# Minibinder recognition of a SARP-family transcriptional activator

The target is a DNA-binding transcriptional activator of the SARP family from Actinomycetes, possibly a single domain of it.

Target sequence: MRYELLGPLRVSNSRRTHLLSAPKMETTLAALLVGAGRVTTKETLVMELWGDRPPRRAAAAIHVYISQLRKFLAAAGMDPARSIVTKPAGYLLRLEGASYDVVEFQEAMREGRAHQAAGHPEAVLAATERALALVRGPVLESAVDGPVLTAFAAWVEEERLAALELSVEARTALGRHREVISLLGMLIAQHPLRESLYSQLMLVLYRSGRQAEALAVYRDAQRVLRAELGLEPCRSLRRLHHAILTSDRLLDLPTAS

Starting binder: MSDERTIKYIFALLLAYAPFGPPDRRSLFRFLSRLYYYFKRRGGSPKILEELRELLRILREEE

All structures and binding outcomes here are predictions from a modelled interface, not measurements.

1. The first mutant carries R34→Q in the binder's second helix. The starting design has no reliable placement, so R34 has no defined partners. The modelled interaction gets much stronger. Q34 lies against target A154, E157 and E158 and hydrogen-bonds to H191, suggesting that a shorter, neutral amide fits this site well. This mutant becomes the parent sequence, which is replaced only when a mutant improves on it.

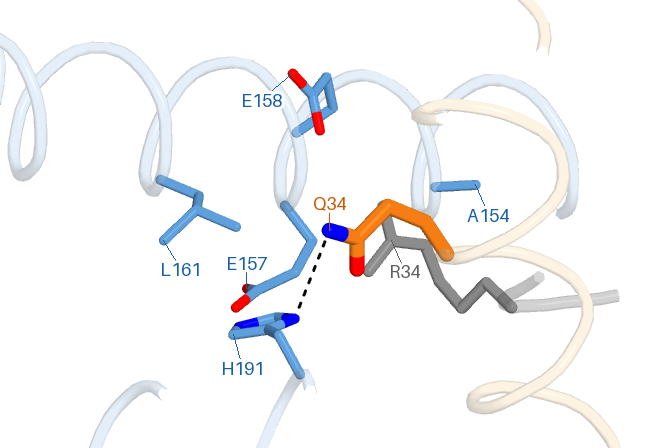
R34→Q beside target A154, E157, E158 and H191, with the old side chain gray, the new one orange and target residues blue. In every panel, a dashed line is a polar contact in that particular model; a bond that most other predictions lack is treated as absent in the text.

2. G21→T alters a binder loop residue with no lasting target contact. The modelled interaction weakens. T21 finds no partner either, and binder L35 leaves target T150. Any effect is probably indirect, perhaps through loop shape.

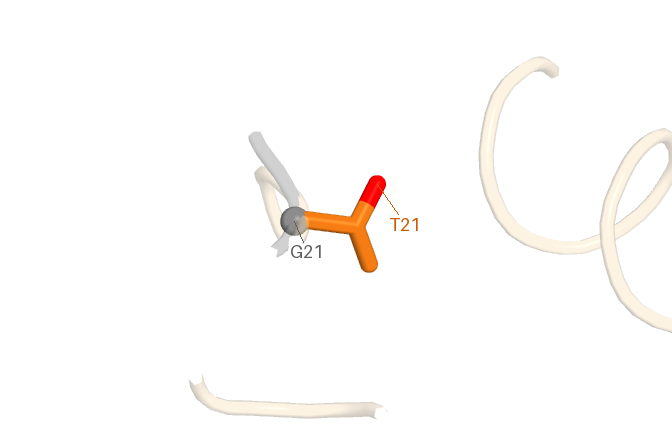
G21→T, with no target residue near enough to draw.

3. A16→Y and F20→L both fall in the binder's first helix, where A16 grazes target P147, V148 and A151, and F20 rests on V34 and W155. The modelled interaction becomes far weaker, and the binder can no longer be placed reliably. Tyrosine may be too large for the space around position 16, although this mutant cannot separate the substitutions.

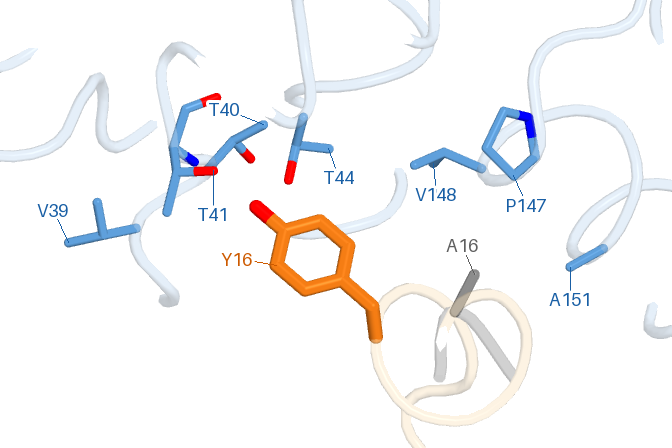
A16→Y, laid onto the earlier pose, near target T44, P147, V148 and A151.

4. F20→L is now paired with G21→T. In the parent sequence, F20 meets target V34 and W155, while G21 has no regular partner. The result is a stronger modelled interaction, and both substitutions are kept. L20 sits against target W155 and makes a backbone hydrogen bond to it; T21 remains unengaged. Since G21→T alone is unfavorable, leucine is the likely source of the gain, perhaps by seating the helix end better. This also points to Y16 as the problem in mutant 3.

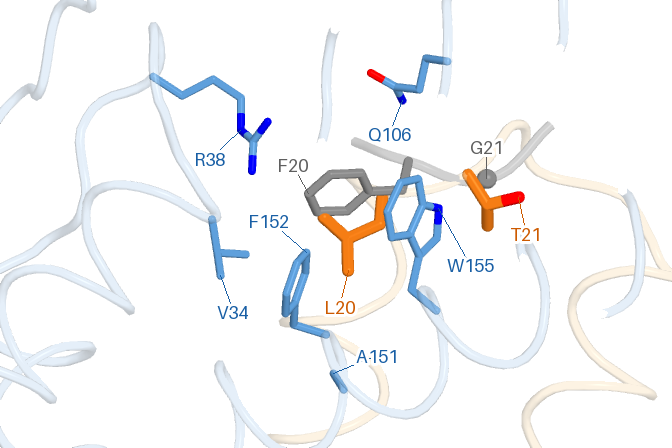
F20→L and G21→T near target V34, F152 and W155.

5. Y37→I and R53→N replace binder residues that touch target P192 and L193, and target L229, respectively. The modelled interaction weakens sharply. I37 retains target L193 and reaches E228 and L229 but loses P192, while N53 hydrogen-bonds to the L229 backbone. Binder Q34 also leaves target A154 and E157. Shortening these side chains may unseat the second helix, though neither substitution is tested alone.

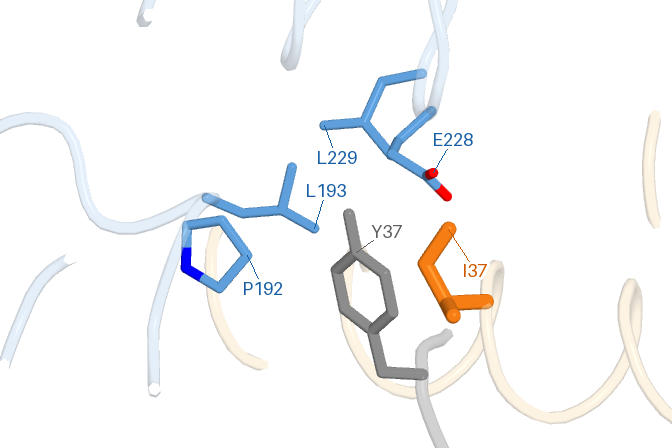
Y37→I with target P192, L193, E228 and L229.

6. P19→S removes a binder proline that leans on target R38. This gives a weaker modelled interaction. S19 hydrogen-bonds to target R38 and the V34 backbone, but binder L20 loses its backbone bond to W155. Proline's rigidity plausibly holds the neighboring leucine in position.

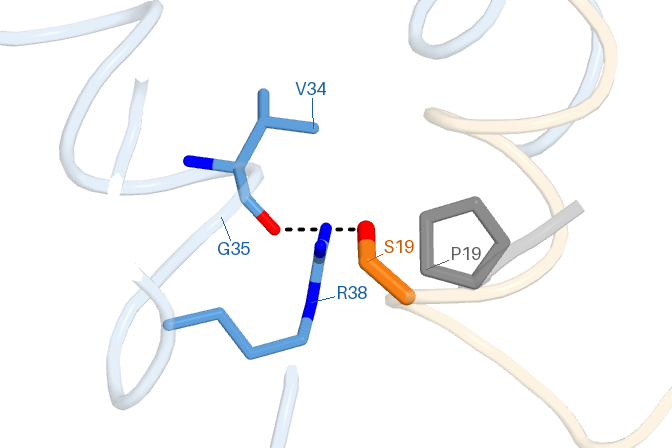
P19→S beside target V34, G35 and R38.

7. L13→F enlarges a first-helix residue nestled against target P147, T150 and A151. The modelled interaction is much weaker. The binder shifts, F13 meets target V148 instead, and binder Y9 loses its hold on D145. The rigid ring apparently cannot fit where leucine does.

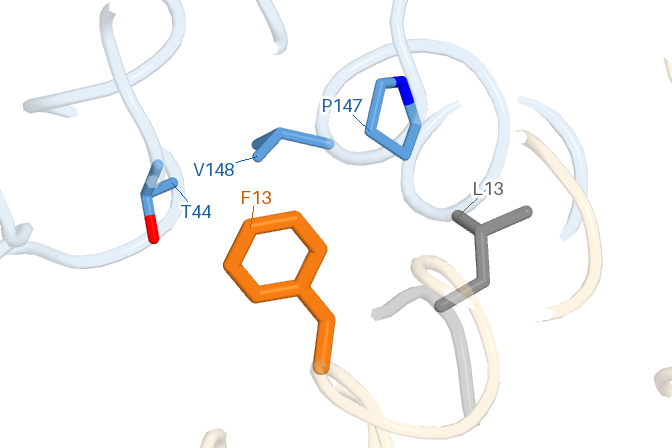
L13→F near target T44, P147 and V148, with the old binder laid onto the new pose.

8. R30→L accompanies the reversion Q34→R. Binder R30 lies along target E158 and the like-charged R194; Q34 touches A154 and E157 and hydrogen-bonds to E158 and the A154 backbone. Together they make the modelled interaction weaker. L30 keeps only R194, and R34 forms a salt bridge with E158 but lacks the backbone bond. Arginine can thus be accommodated at 34 here, yet the new ion pair and the removal of a like charge seem not to repay the losses.

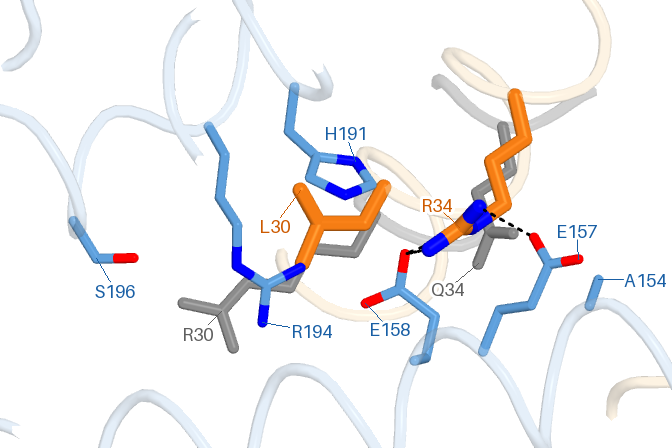
Q34→R and R30→L near target A154, E157, E158 and R194.

9. A12→Y and A16→G change binder alanines that touch target P147 and V148, respectively. The modelled interaction gets weaker. Y12 spreads over target T44, M47 and P147, whereas G16 only brushes the surface, and binder Y9 loses its hydrogen bond to T150. Glycine may loosen the helix, or the added ring may disturb Y9.

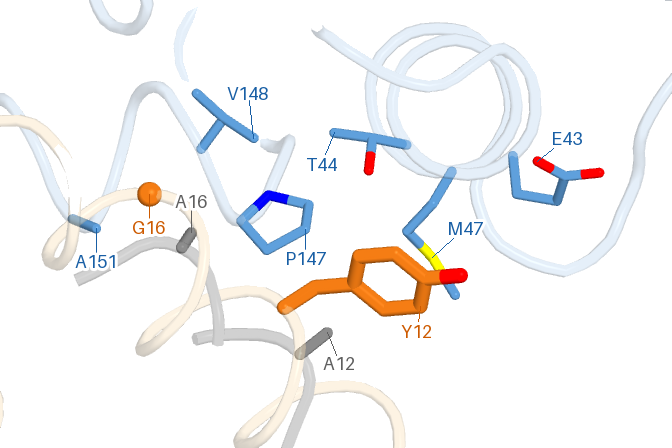
A12→Y and A16→G near target T44, M47, P147 and V148.

10. Y9→N is combined with Y38→I. Binder Y9 covers target D145 and P147 and hydrogen-bonds to T150 and the D145 backbone; Y38 just skims V144. A weaker modelled interaction follows. I38 gains target A153 and A154, but N9 has no consistent partner, probably because it is too short to reach.

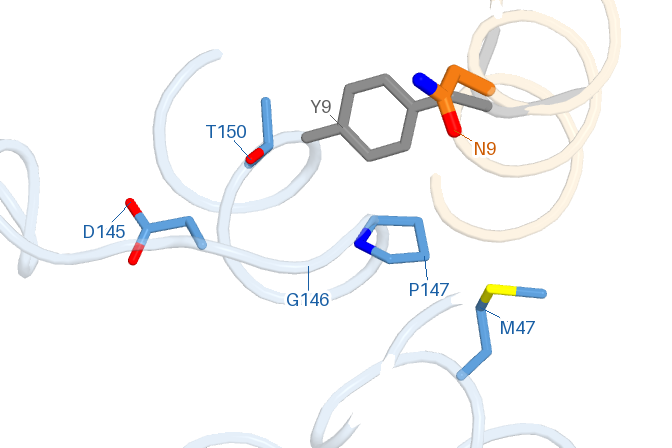
Y9→N near target D145, G146, P147 and T150.

11. R5→Q and Y9→A replace a binder arginine, salt-bridged to target D52 and close to target R53, and the tyrosine that engages D145, P147 and T150. Here the modelled interaction weakens. Neither new residue holds onto the target, so either loss could be responsible.

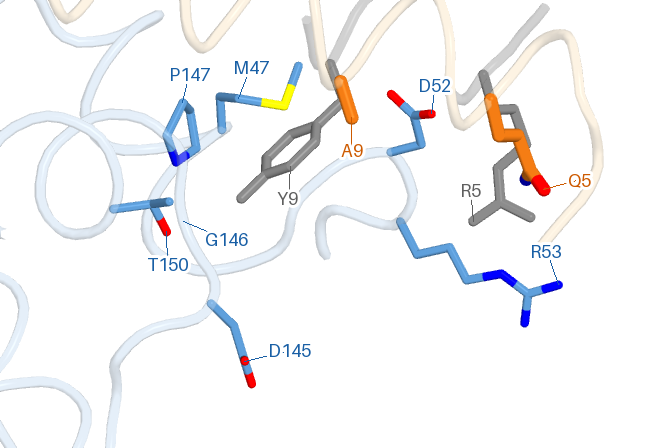
Y9→A and R5→Q near target D52, R53, D145, P147 and T150.

12. R57→Y lies in the binder's third helix, where arginine rests on target L229 and L231 and hydrogen-bonds to the L229 backbone. The substitution weakens the modelled interaction. Y57 keeps only L231. Arginine likely suits the site because its flexible stem can cover leucines while its tip donates to a backbone carbonyl.

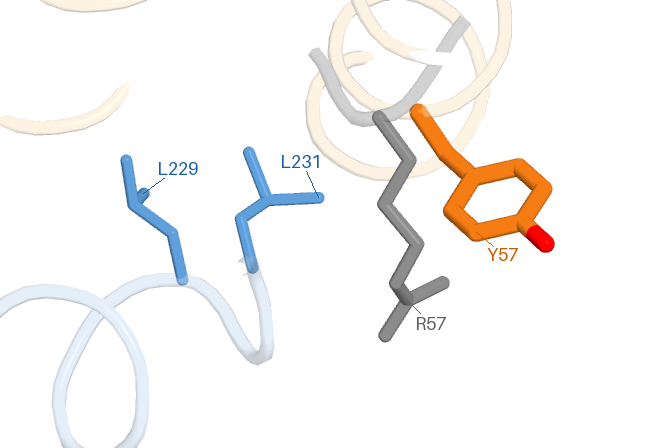
R57→Y beside target L229 and L231.

13. Y9→F and R57→Q revisit the binder residues that contact target D145, P147 and T150, and target L229 and L231. The modelled interaction comes out weaker. F9 touches P147 but, lacking a hydroxyl, makes no hydrogen bonds. Q57 retains the L229 backbone bond and the L231 contact but no longer nestles against L229. Each replacement appears to do only part of the original job.

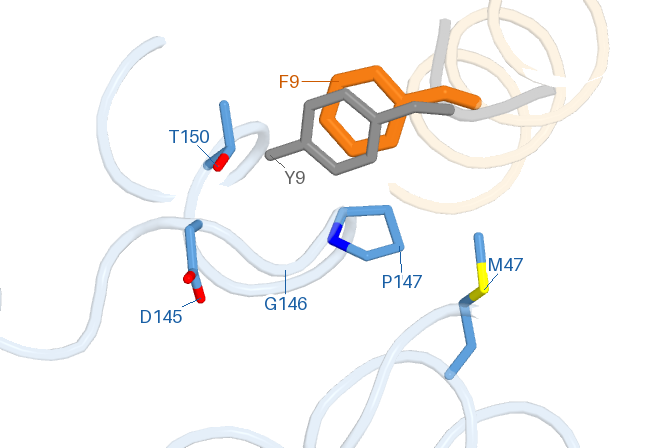
Y9→F near target D145, P147 and T150.

14. A12→R lengthens the binder residue next to target P147. The modelled interaction is essentially unchanged, and the parent sequence stays. R12 keeps P147, adds M47 and forms a salt bridge with target D52, while binder R5 loses its own bridge to D52. The exchange may simply cancel out.

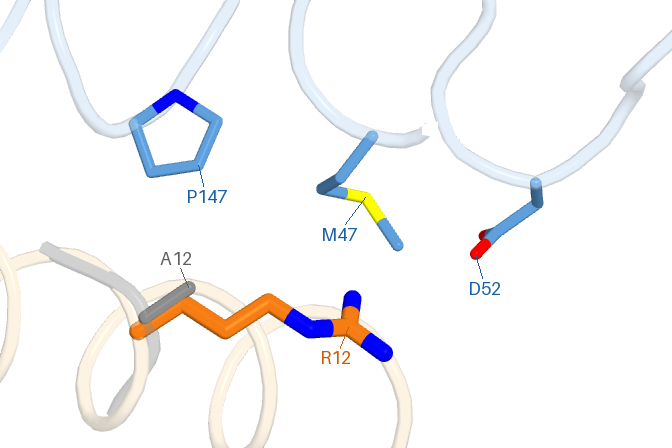
A12→R with target M47, D52 and P147.

15. P19→Y and E63→D alter the binder proline against target R38 and the final residue, which grazes target C234. The modelled interaction gets weaker. Y19 still meets R38 and adds a backbone hydrogen bond, while D63 skims target R235, S236 and R239. The contacts do not explain the decline, though losing proline's constraint would fit mutant 6.

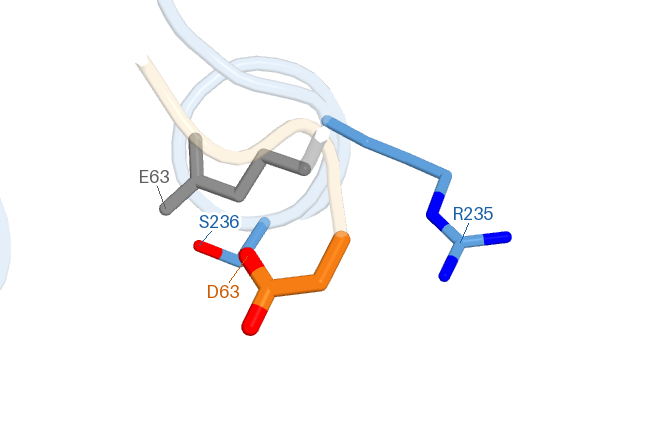
E63→D near target R235 and S236, with the old binder laid onto the new pose.

16. A12→E and S45→H change the binder alanine beside target P147 and a loop serine with no persistent contact. The modelled interaction gets stronger, and both are retained. E12 still touches P147, and H45 lightly meets target D145. Elsewhere, binder T21 gains a hydrogen bond to target W155 and binder F31 reaches A151, while Y9 loses its bond to T150. The gain may reflect a small resettling of the interface and cannot be assigned to either substitution.

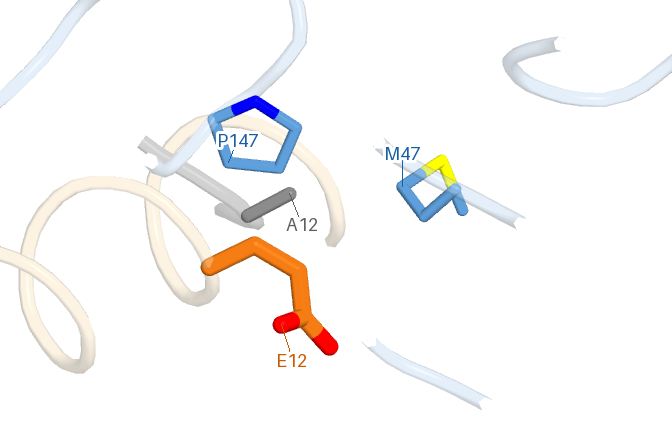
A12→E beside target M47 and P147.

Mutant 16 is the best design, with a confidently modelled interface and a predicted interaction far stronger than at the start. It carries A12→E, F20→L, G21→T, R34→Q and S45→H.

Final binder: MSDERTIKYIFELLLAYAPLTPPDRRSLFRFLSQLYYYFKRRGGHPKILEELRELLRILREEE

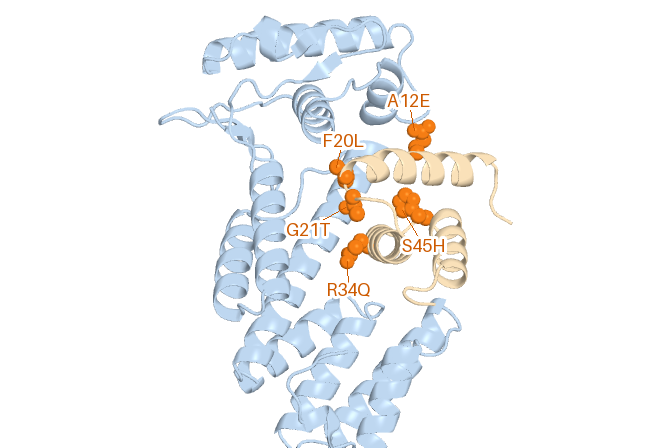
The final complex, with the target pale blue, the binder pale orange and side chains that differ from the start as orange spheres.

The predictions favor a close fit of the binder's first helix to the target surface from D145 to W155: leucine at 13 against P147, T150 and A151, leucine at 20 against W155, and proline at 19. Tyrosine at 9 and alanine at 16 also appear preferred, although their replacements are tested only in pairs. Position 12 tolerates long side chains of either charge.

On the second helix, the models favor glutamine at 34 beside target A154, E157, E158 and H191, and probably tyrosine at 37 over P192 and L193. Binder K40 and R42 supply positive charges for target E228 and for E141 and D145, respectively, though neither is varied. On the third helix, arginine at 57 is favored against target L229 and L231.

The predictions argue against aromatic bulk at 13 and probably 16, against shortening 9 or 37, and against trading P19 or R57 for new contacts. On this target, an added hydrogen bond or salt bridge does not by itself predict stronger binding.